Designing a minibinder for an NlpC/P60 domain-containing protein

The target is an NlpC/P60 domain-containing protein from Thermomonosporaceae.

Target sequence, possibly one domain of the protein: MLAAGAVLAPTVLTASTASASSDAVTTVTPVANPVTTPVATPTAATSATTKQTSWSKRHKVGLKAVAAARKQIGKPYRYGGSGPSSFDCSGLVQYVYRKAGVRLPRTADAQHQHIKRHVKFSDLATGDLVYFYGDGHTGIVSKVKGKKIYMIHAAHSGTRIKQVLLNSYYRAHFNGATRPY

Starting binder sequence: MTIARRVQRRIKKMNKREKKEALRMARRILRESKNGGLSGDEKRIVVSLIFYIDDLLEEIERRER

Folding the sequences together gives this model.
Amino acid sequence: MLAAGAVLAPTVLTASTASASSDAVTTVTPVANPVTTPVATPTAATSATTKQTSWSKRHKVGLKAVAAARKQIGKPYRYGGSGPSSFDCSGLVQYVYRKAGVRLPRTADAQHQHIKRHVKFSDLATGDLVYFYGDGHTGIVSKVKGKKIYMIHAAHSGTRIKQVLLNSYYRAHFNGATRPY
Amino acid sequence: MTIARRVQRRIKKMNKREKKEALRMARRILRESKNGGLSGDEKRIVVSLIFYIDDLLEEIERRER
Repeated sequence: MLAAGAVLAPTVLTASTASASSDAVTTVTPVANPVTTPVATPTAATSATTKQTSWSKRHKVGLKAVAAARKQIGKPYRYGGSGPSSFDCSGLVQYVYRKAGVRLPRTADAQHQHIKRHVKFSDLATGDLVYFYGDGHTGIVSKVKGKKIYMIHAAHSGTRIKQVLLNSYYRAHFNGATRPY
Repeated sequence: MTIARRVQRRIKKMNKREKKEALRMARRILRESKNGGLSGDEKRIVVSLIFYIDDLLEEIERRER
């Protein structure tokens, strides 16, 4: 073992049992905006309207996390960092979701196991978490433009938090995705 | 200073061949960690080193073109 990393367990974060992504569950009311009147308030919300409103409300949580992540671009990577001045990969994710009202555990593998909503790569949306190298790395999906998918992540010491394309390099080591909202 | 930063400094001084060997070793360590040999923190360190070595090798190859 090159780094004898067994001596570096300064932040063994036991997976918190206190948080589930249900803290960010939709509290969207079924009353939707008026559907037919430009200023009037038709209240005839249907199941389809309620479903669309629920997803829209949940997705706002993911967008809030992404907005928080964009504010961290340019800040340095630091092993064990969880903000506000520096981050490692899973510390960044934990920090930005906390800003969006969602509590996540500290490490990438715990985050992957904790969040129950799994998504396929083809279904990625902004705010989703992506995992690589057997959960040794994670980032937050920041933009989806056609087939181009981007994440914001903290890669390694000596770099700054940035947005990157999920190109063939990252895709070859992909290990799943979760939706904390 | 973290162990990751100390290891990065040593890797930077390696020649191209040595960097490729370090990369192969780091990837092997991750593959074998499924037997419970690495904590989540240790995996995070090893992956960050893989990214660092890949960045160094890409720069070397760019300069050689």

The structures here are computed rather than measured, so read every effect on binding as a prediction.

The first trial is Asp41→Val, and should it be adopted, the target is predicted to be held far more weakly. The aspartate, on the binder's third helix, only grazes target Tyr79, yet with valine no reliable binding arrangement emerges. So faint a contact does not explain the loss. The starting design remains the incumbent, the best so far and the basis for the next trial.

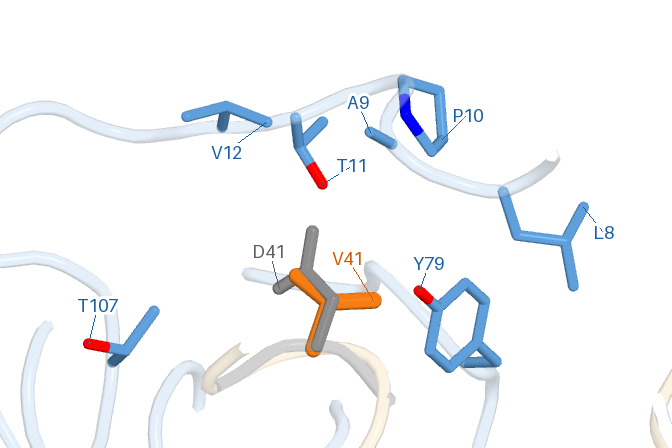
Asp41→Val overlaid on the earlier pose near target Thr11, Tyr79 and Thr107, with the old side chain gray, the new one orange and target residues blue. Throughout, dashed lines are the polar contacts of just the one model drawn; the text follows the consensus of the predictions, so the two can differ.

Calculations indicate that Arg27→Trp strongly disfavors complex formation. This arginine on the binder's second helix brushes target Tyr133, Tyr169 and His173, while the tryptophan variant cannot be placed with confidence. A rigid double ring may fit poorly where a flexible chain could bend aside, so arginine stays.

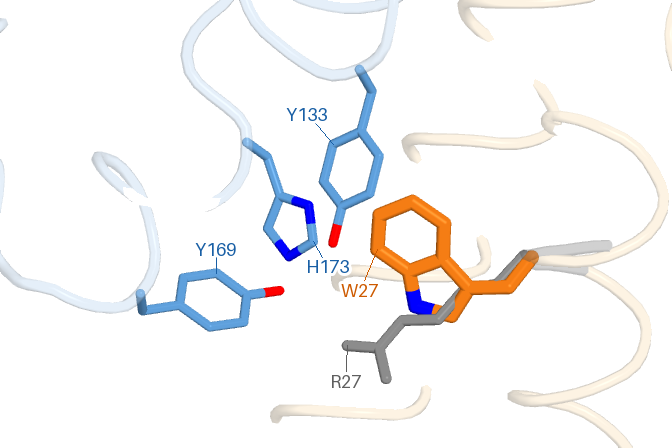
Arg27→Trp overlaid on the earlier pose, with target Tyr133, Tyr169 and His173.

Next the binder is changed by Ser48→Asp, and what follows for predicted binding is severe impairment. The small serine on its third helix rests against target His156, and aspartate leaves no convincing complex. The spot may be too tight for a larger, charged group that is costly to strip of water. Serine is kept.

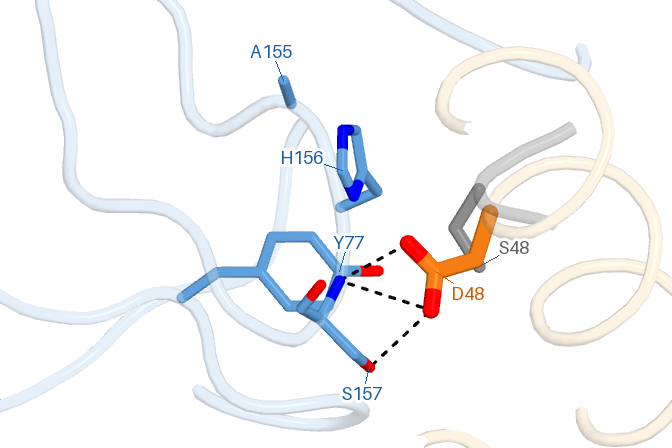
Ser48→Asp beside target Tyr77, Ala155, His156 and Ser157.

The computed outcome of Arg44→Gln for engagement of the target is an improvement. Arginine, on the binder's third helix, lies against target Asp88 and Cys89 and forms a salt bridge with Asp88, but it also sits near the target's positive Arg106. In a shifted pose, glutamine still touches Asp88 and Cys89, reaches target Tyr79, and hydrogen bonds to target Tyr77 and Asp88. A neutral amide plausibly relieves the repulsion while still serving the polar groups nearby. This variant becomes the incumbent.

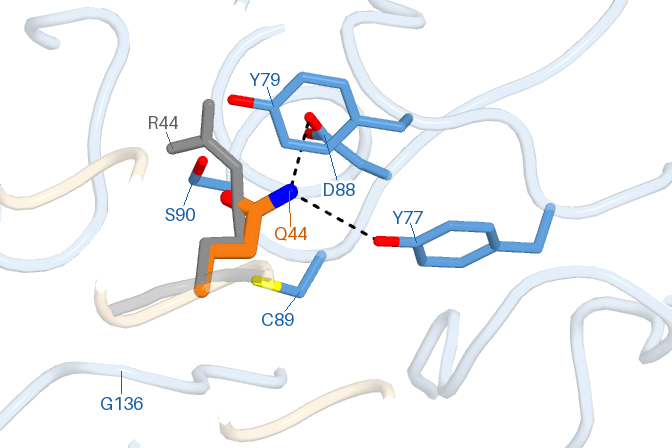
Arg44→Gln with the old binder overlaid on the new pose, among target Tyr77, Tyr79, Asp88 and Cys89.

Should Glu21→Ala be adopted, the target is expected to be held about as tightly as before. Neither side chain makes a lasting contact from this spot on the binder's second helix, which probably accounts for the indifference. The incumbent keeps its glutamate.

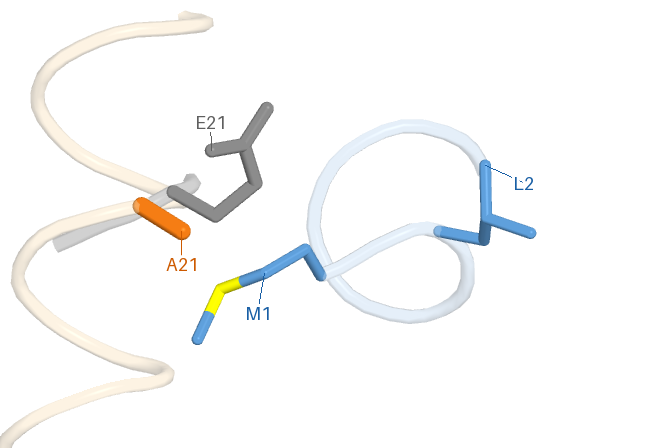
Glu21→Ala with target Met1 and Leu2.

By calculation, Phe51→Asn heavily disfavors the complex. From the binder's third helix, the phenyl ring nestles among target His137, Ala155, His156, Tyr169 and Tyr170. With asparagine, the binder finds no dependable position. A short polar amide presumably cannot cover this largely aromatic surface, and the replacement is dropped.

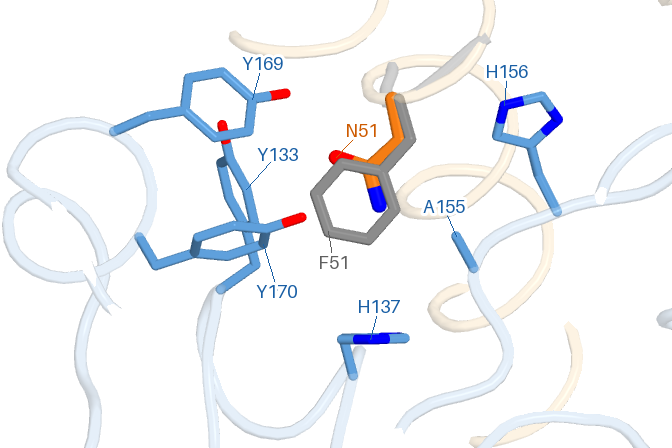
Phe51→Asn overlaid on the earlier pose, amid target His137, His156, Tyr169 and Tyr170.

The following trial introduces Arg5→Glu, and predicted binding is enhanced. Arginine on the binder's first helix leans on target Ser157. Glutamate keeps that contact and adds a hydrogen bond, a natural role for a carboxylate beside a serine. The pose also moves, bringing binder Ile3 against target Thr11 and Thr14, and binder Arg17 against target Met1. The gain may reflect both the bond and the repositioning. Glu5 joins Gln44 in the incumbent.

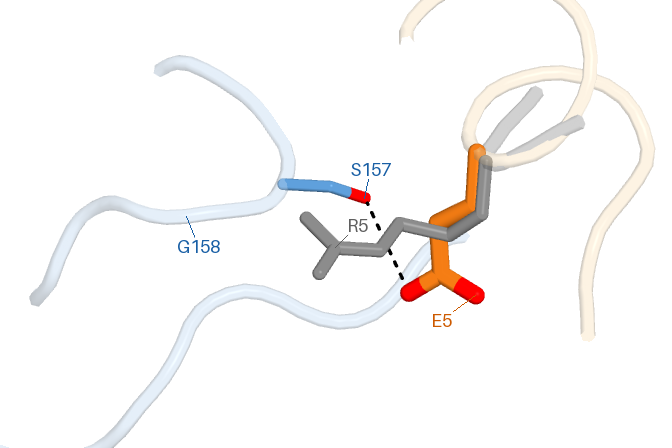
Arg5→Glu next to target Ser157 and Gly158.

For Ile50→Met, the modeled outcome is essentially no change. Both hydrophobic side chains reach target Tyr133 from the binder's third helix. Binder Gln8 and Lys43 gain hydrogen bonds to the target backbone, while binder Ile3 lets go of target Thr11 and Thr14, and binder Arg17 of target Met1. These changes may roughly cancel, and isoleucine remains.

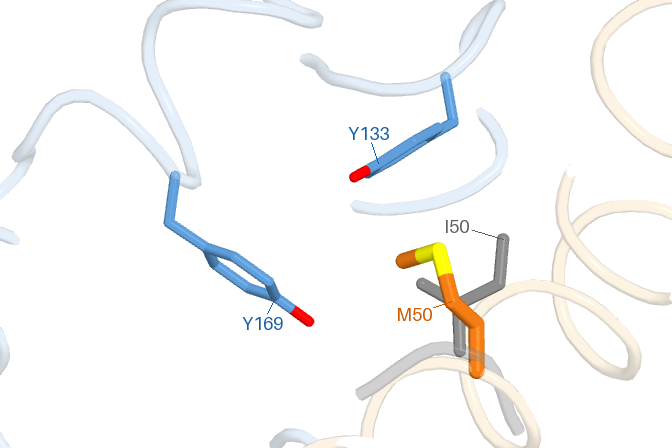
Ile50→Met alongside target Tyr133 and Tyr169.

If Ile3→Ser + Phe51→Thr is adopted, the predicted hold on the target is far weaker. Binder Ile3, on the first helix, touches target Thr11, Thr14 and Ala15, and binder Phe51 occupies the aromatic patch around target His137 and Tyr169. With small hydroxyl-bearing residues at both sites, no credible complex appears. Losing the ring is a likely contributor, given the asparagine result, but this trial cannot separate the replacements. Neither is kept.

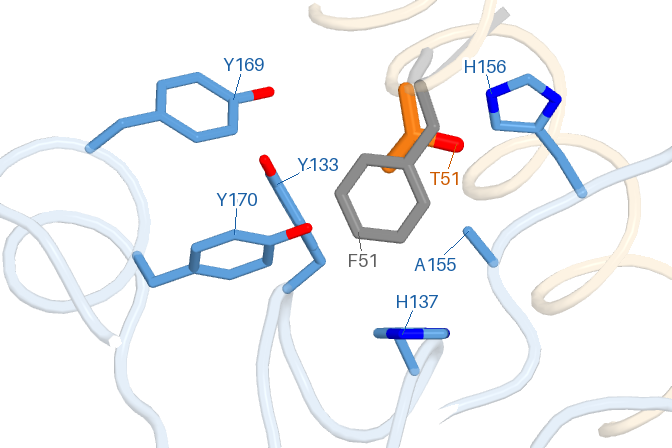
Phe51→Thr among target Tyr133, His137, His156 and Tyr169.

Calculations indicate that Gln8→Thr + Asp55→Gln greatly disfavors association. Gln8, on the binder's first helix, only skims target His156 and Ser157, whereas Asp55, on its third, hydrogen bonds to His156. The variant's placement is uncertain. Removing the histidine's charged partner could be responsible, as could putting a branched threonine in a helix, and both replacements are set aside.

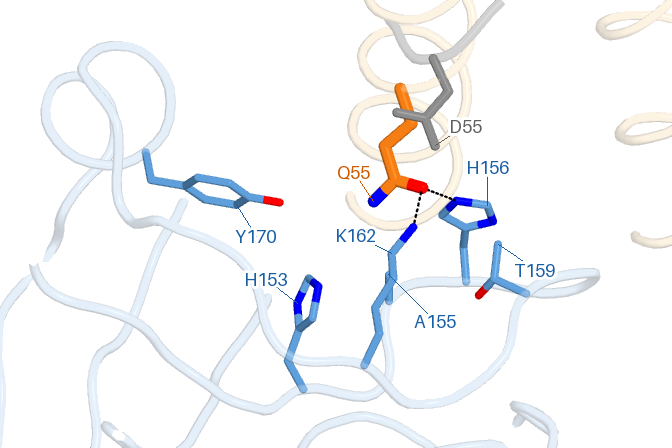
Asp55→Gln near target His153, His156, Thr159 and Lys162.

The binder is then changed by Tyr52→Asn, and modeled binding is badly impaired. Either residue touches target His156 from the binder's third helix, but the pose changes. Binder Lys34 meets target Tyr133, while binder Ile3 loses target Thr11, Thr14 and Ala15. The tyrosine ring may help set the angle of the whole binder, and it is retained.

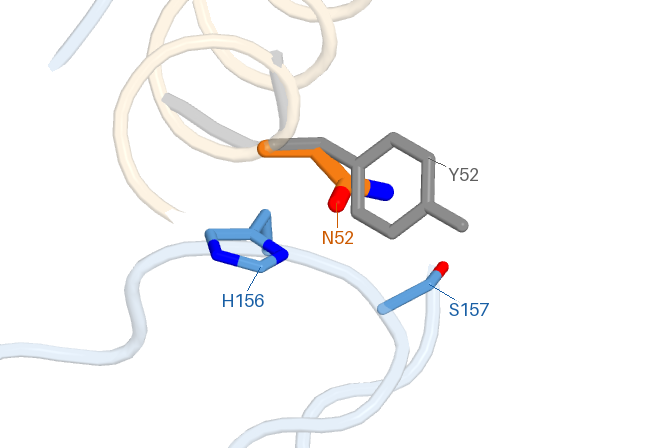
Tyr52→Asn with target His156 and Ser157.

The predicted outcome of Val47→Met is a large loss of engagement. Valine, on the binder's third helix, sits against target Tyr133 and Gly136, and methionine yields no trustworthy pose. Since glycine has no side chain, the binder meets the target's backbone here, probably leaving little room for a longer residue. Valine stays.

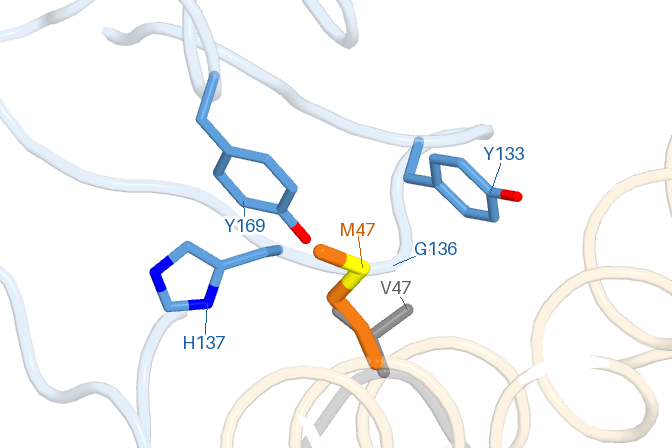
Val47→Met beside target Tyr133, Gly136 and His137.

Should Ala22→Tyr + Val46→Asn be adopted, the target is expected to be held much more loosely. On the binder's second helix, alanine lightly brushes target Ala4 and Leu8, whereas tyrosine lies against target Val7. On its third helix, valine touches target Val12, but asparagine finds no steady partner. The binder shifts, and its Ile3 comes away from the target. Added bulk, lost hydrophobic contact or both could be the cause, and the incumbent stands.

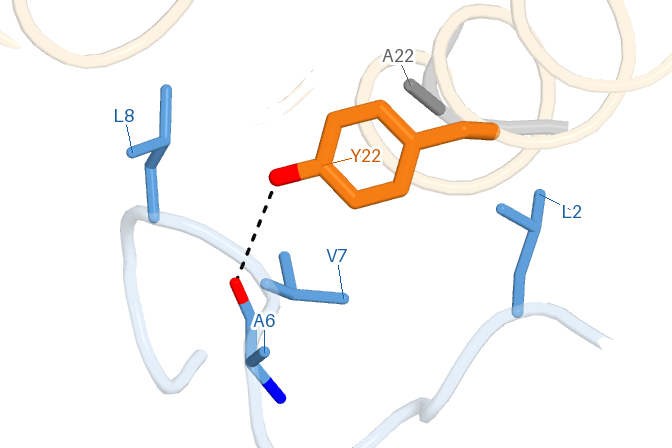
Ala22→Tyr with the old binder overlaid on the new pose, near target Val7 and Leu8.

According to the calculations, Arg17→Phe is roughly neutral toward complex formation. Arginine on the binder's second helix touches target Met1, while phenylalanine has no consistent contact. As the pose moves, binder Ile3 loses target Thr14 and Ala15, and binder Asp41 loses target Ser19. These contacts seem to count for little, and the replacement is not carried forward.

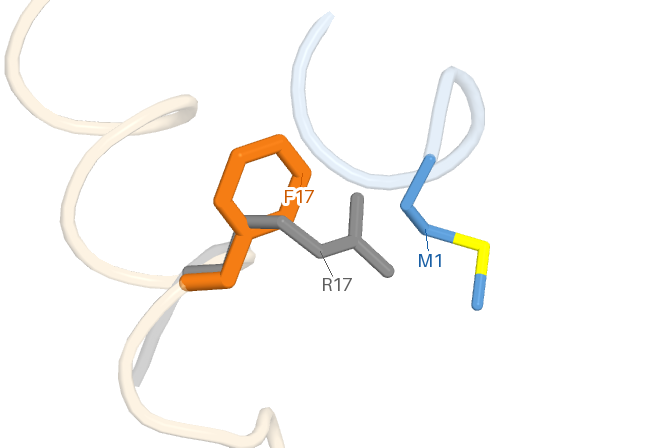
Arg17→Phe with target Met1.

Another trial changes the binder by Tyr52→Arg, and predicted binding falls sharply. Arginine preserves the contact with target His156 and adds a hydrogen bond to target Ser157, while binder Lys43 bonds to the backbone of target Gly134. Yet the binder moves, and its Ile3 loses target Thr11, Thr14 and Ala15, just as with asparagine. Extra hydrogen bonds apparently cannot make up for the way tyrosine seats the binder, so tyrosine stays.

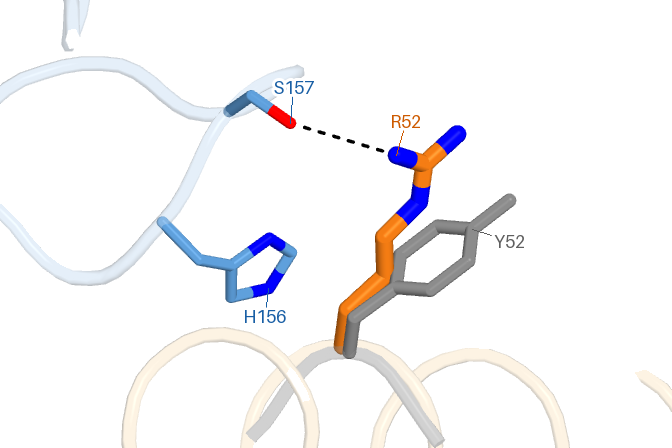
Tyr52→Arg beside target His156 and Ser157.

The computed outcome of Asp55→His is a steep loss. Histidine still touches target His156 but lacks the aspartate's hydrogen bond to it. Other contacts also disappear, including the bond from binder Gln44 to target Tyr77. Alongside the paired trial that put glutamine here, this suggests that His156 prefers a compact, negatively charged partner. The incumbent keeps Asp55.

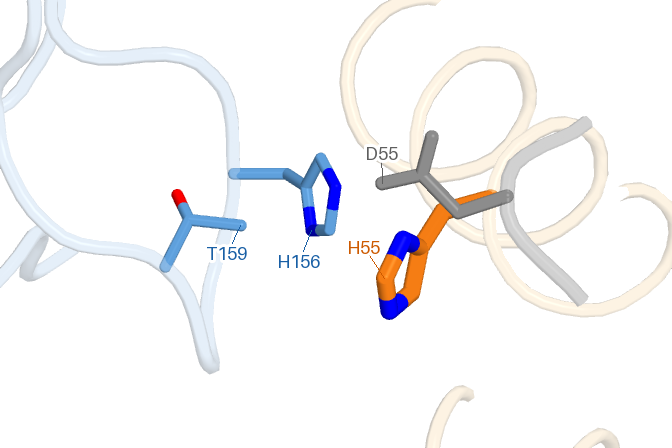
Asp55→His with target His156 and Thr159.

With Phe51→Ile adopted, the target would be held far more weakly in the prediction. Isoleucine retains target Tyr133, His137 and His156 but no longer reaches Ala155, Tyr169 or Tyr170. Among other changes, binder Met25 loses target Leu8. Hydrophobic character alone appears insufficient, since isoleucine, like asparagine and threonine, lacks the ring's broad, flat face. Phenylalanine remains.

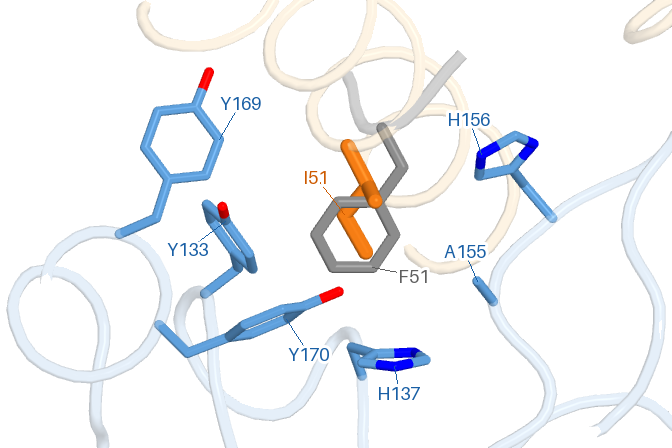
Phe51→Ile amid target Tyr133, His137, Ala155, His156, Tyr169 and Tyr170.

Calculations indicate that Val7→Ser + Ile45→Leu strongly favors complex formation. On the binder's first helix, serine turns valine's simple contact with target Thr11 into a hydrogen bond. On its third helix, leucine keeps isoleucine's contact with target Tyr79 and trades target Ala15 for Thr11. Binder Ile3 and Ala4 also close in on Tyr79, and binder Thr2 meets target Arg78, while contacts with target Ser16 and Ser19 lapse. Gathering nonpolar groups around the tyrosine plausibly helps, though neither replacement can be credited alone. Both enter the incumbent.

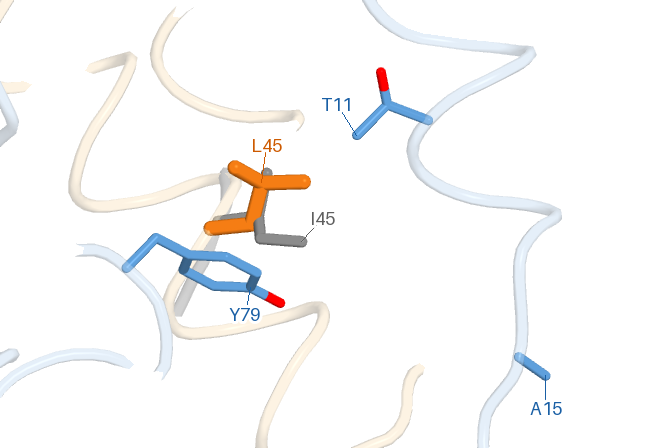
Ile45→Leu with target Thr11, Ala15 and Tyr79.

The best design overall carries Arg5→Glu + Val7→Ser + Arg44→Gln + Ile45→Leu. It is predicted to bind far better than the start, and its interface is modeled with confidence.

Final binder sequence: MTIAERSQRRIKKMNKREKKEALRMARRILRESKNGGLSGDEKQLVVSLIFYIDDLLEEIERRER

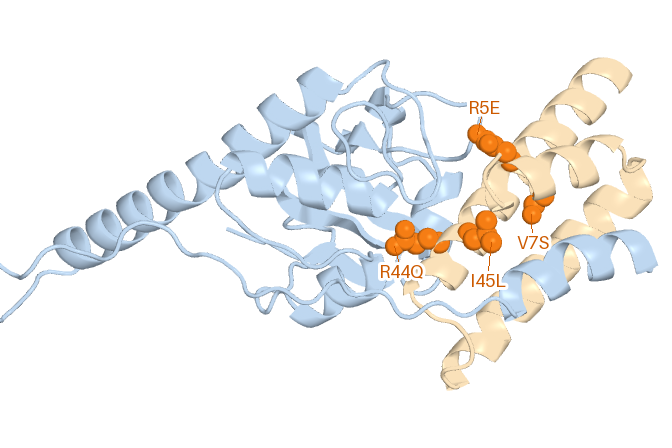
The whole final complex, with the target pale blue, the binder pale orange and side chains that differ from the start as orange spheres.

The predictions favor a binder whose third helix carries the interface. Its Phe51 should offer an aromatic ring to the patch formed by target Tyr133, His137, Ala155, His156, Tyr169 and Tyr170. Target His156 is also best served by a small Ser48, an aromatic Tyr52 and an acidic Asp55 on the binder, while a compact Val47 suits target Gly136. Binder position 44 does better with neutral, polar glutamine than with arginine, and in the final model it hydrogen bonds to target Ser90 and the backbone of Ala108.

Around that core, the predictions favor binder Ser7 and Leu45 together, near target Thr11 and Tyr79. They also favor binder Glu5, although its bond to target Ser157 is not among the final contacts. Binder positions 17, 21 and 50 tolerate the replacements tried. The changes to avoid in the binder are removing the rings at 51 and 52, lengthening 47, putting aspartate at 48, giving up the carboxylate at 55, and treating Arg27 or Asp41 as expendable because their contacts look slight.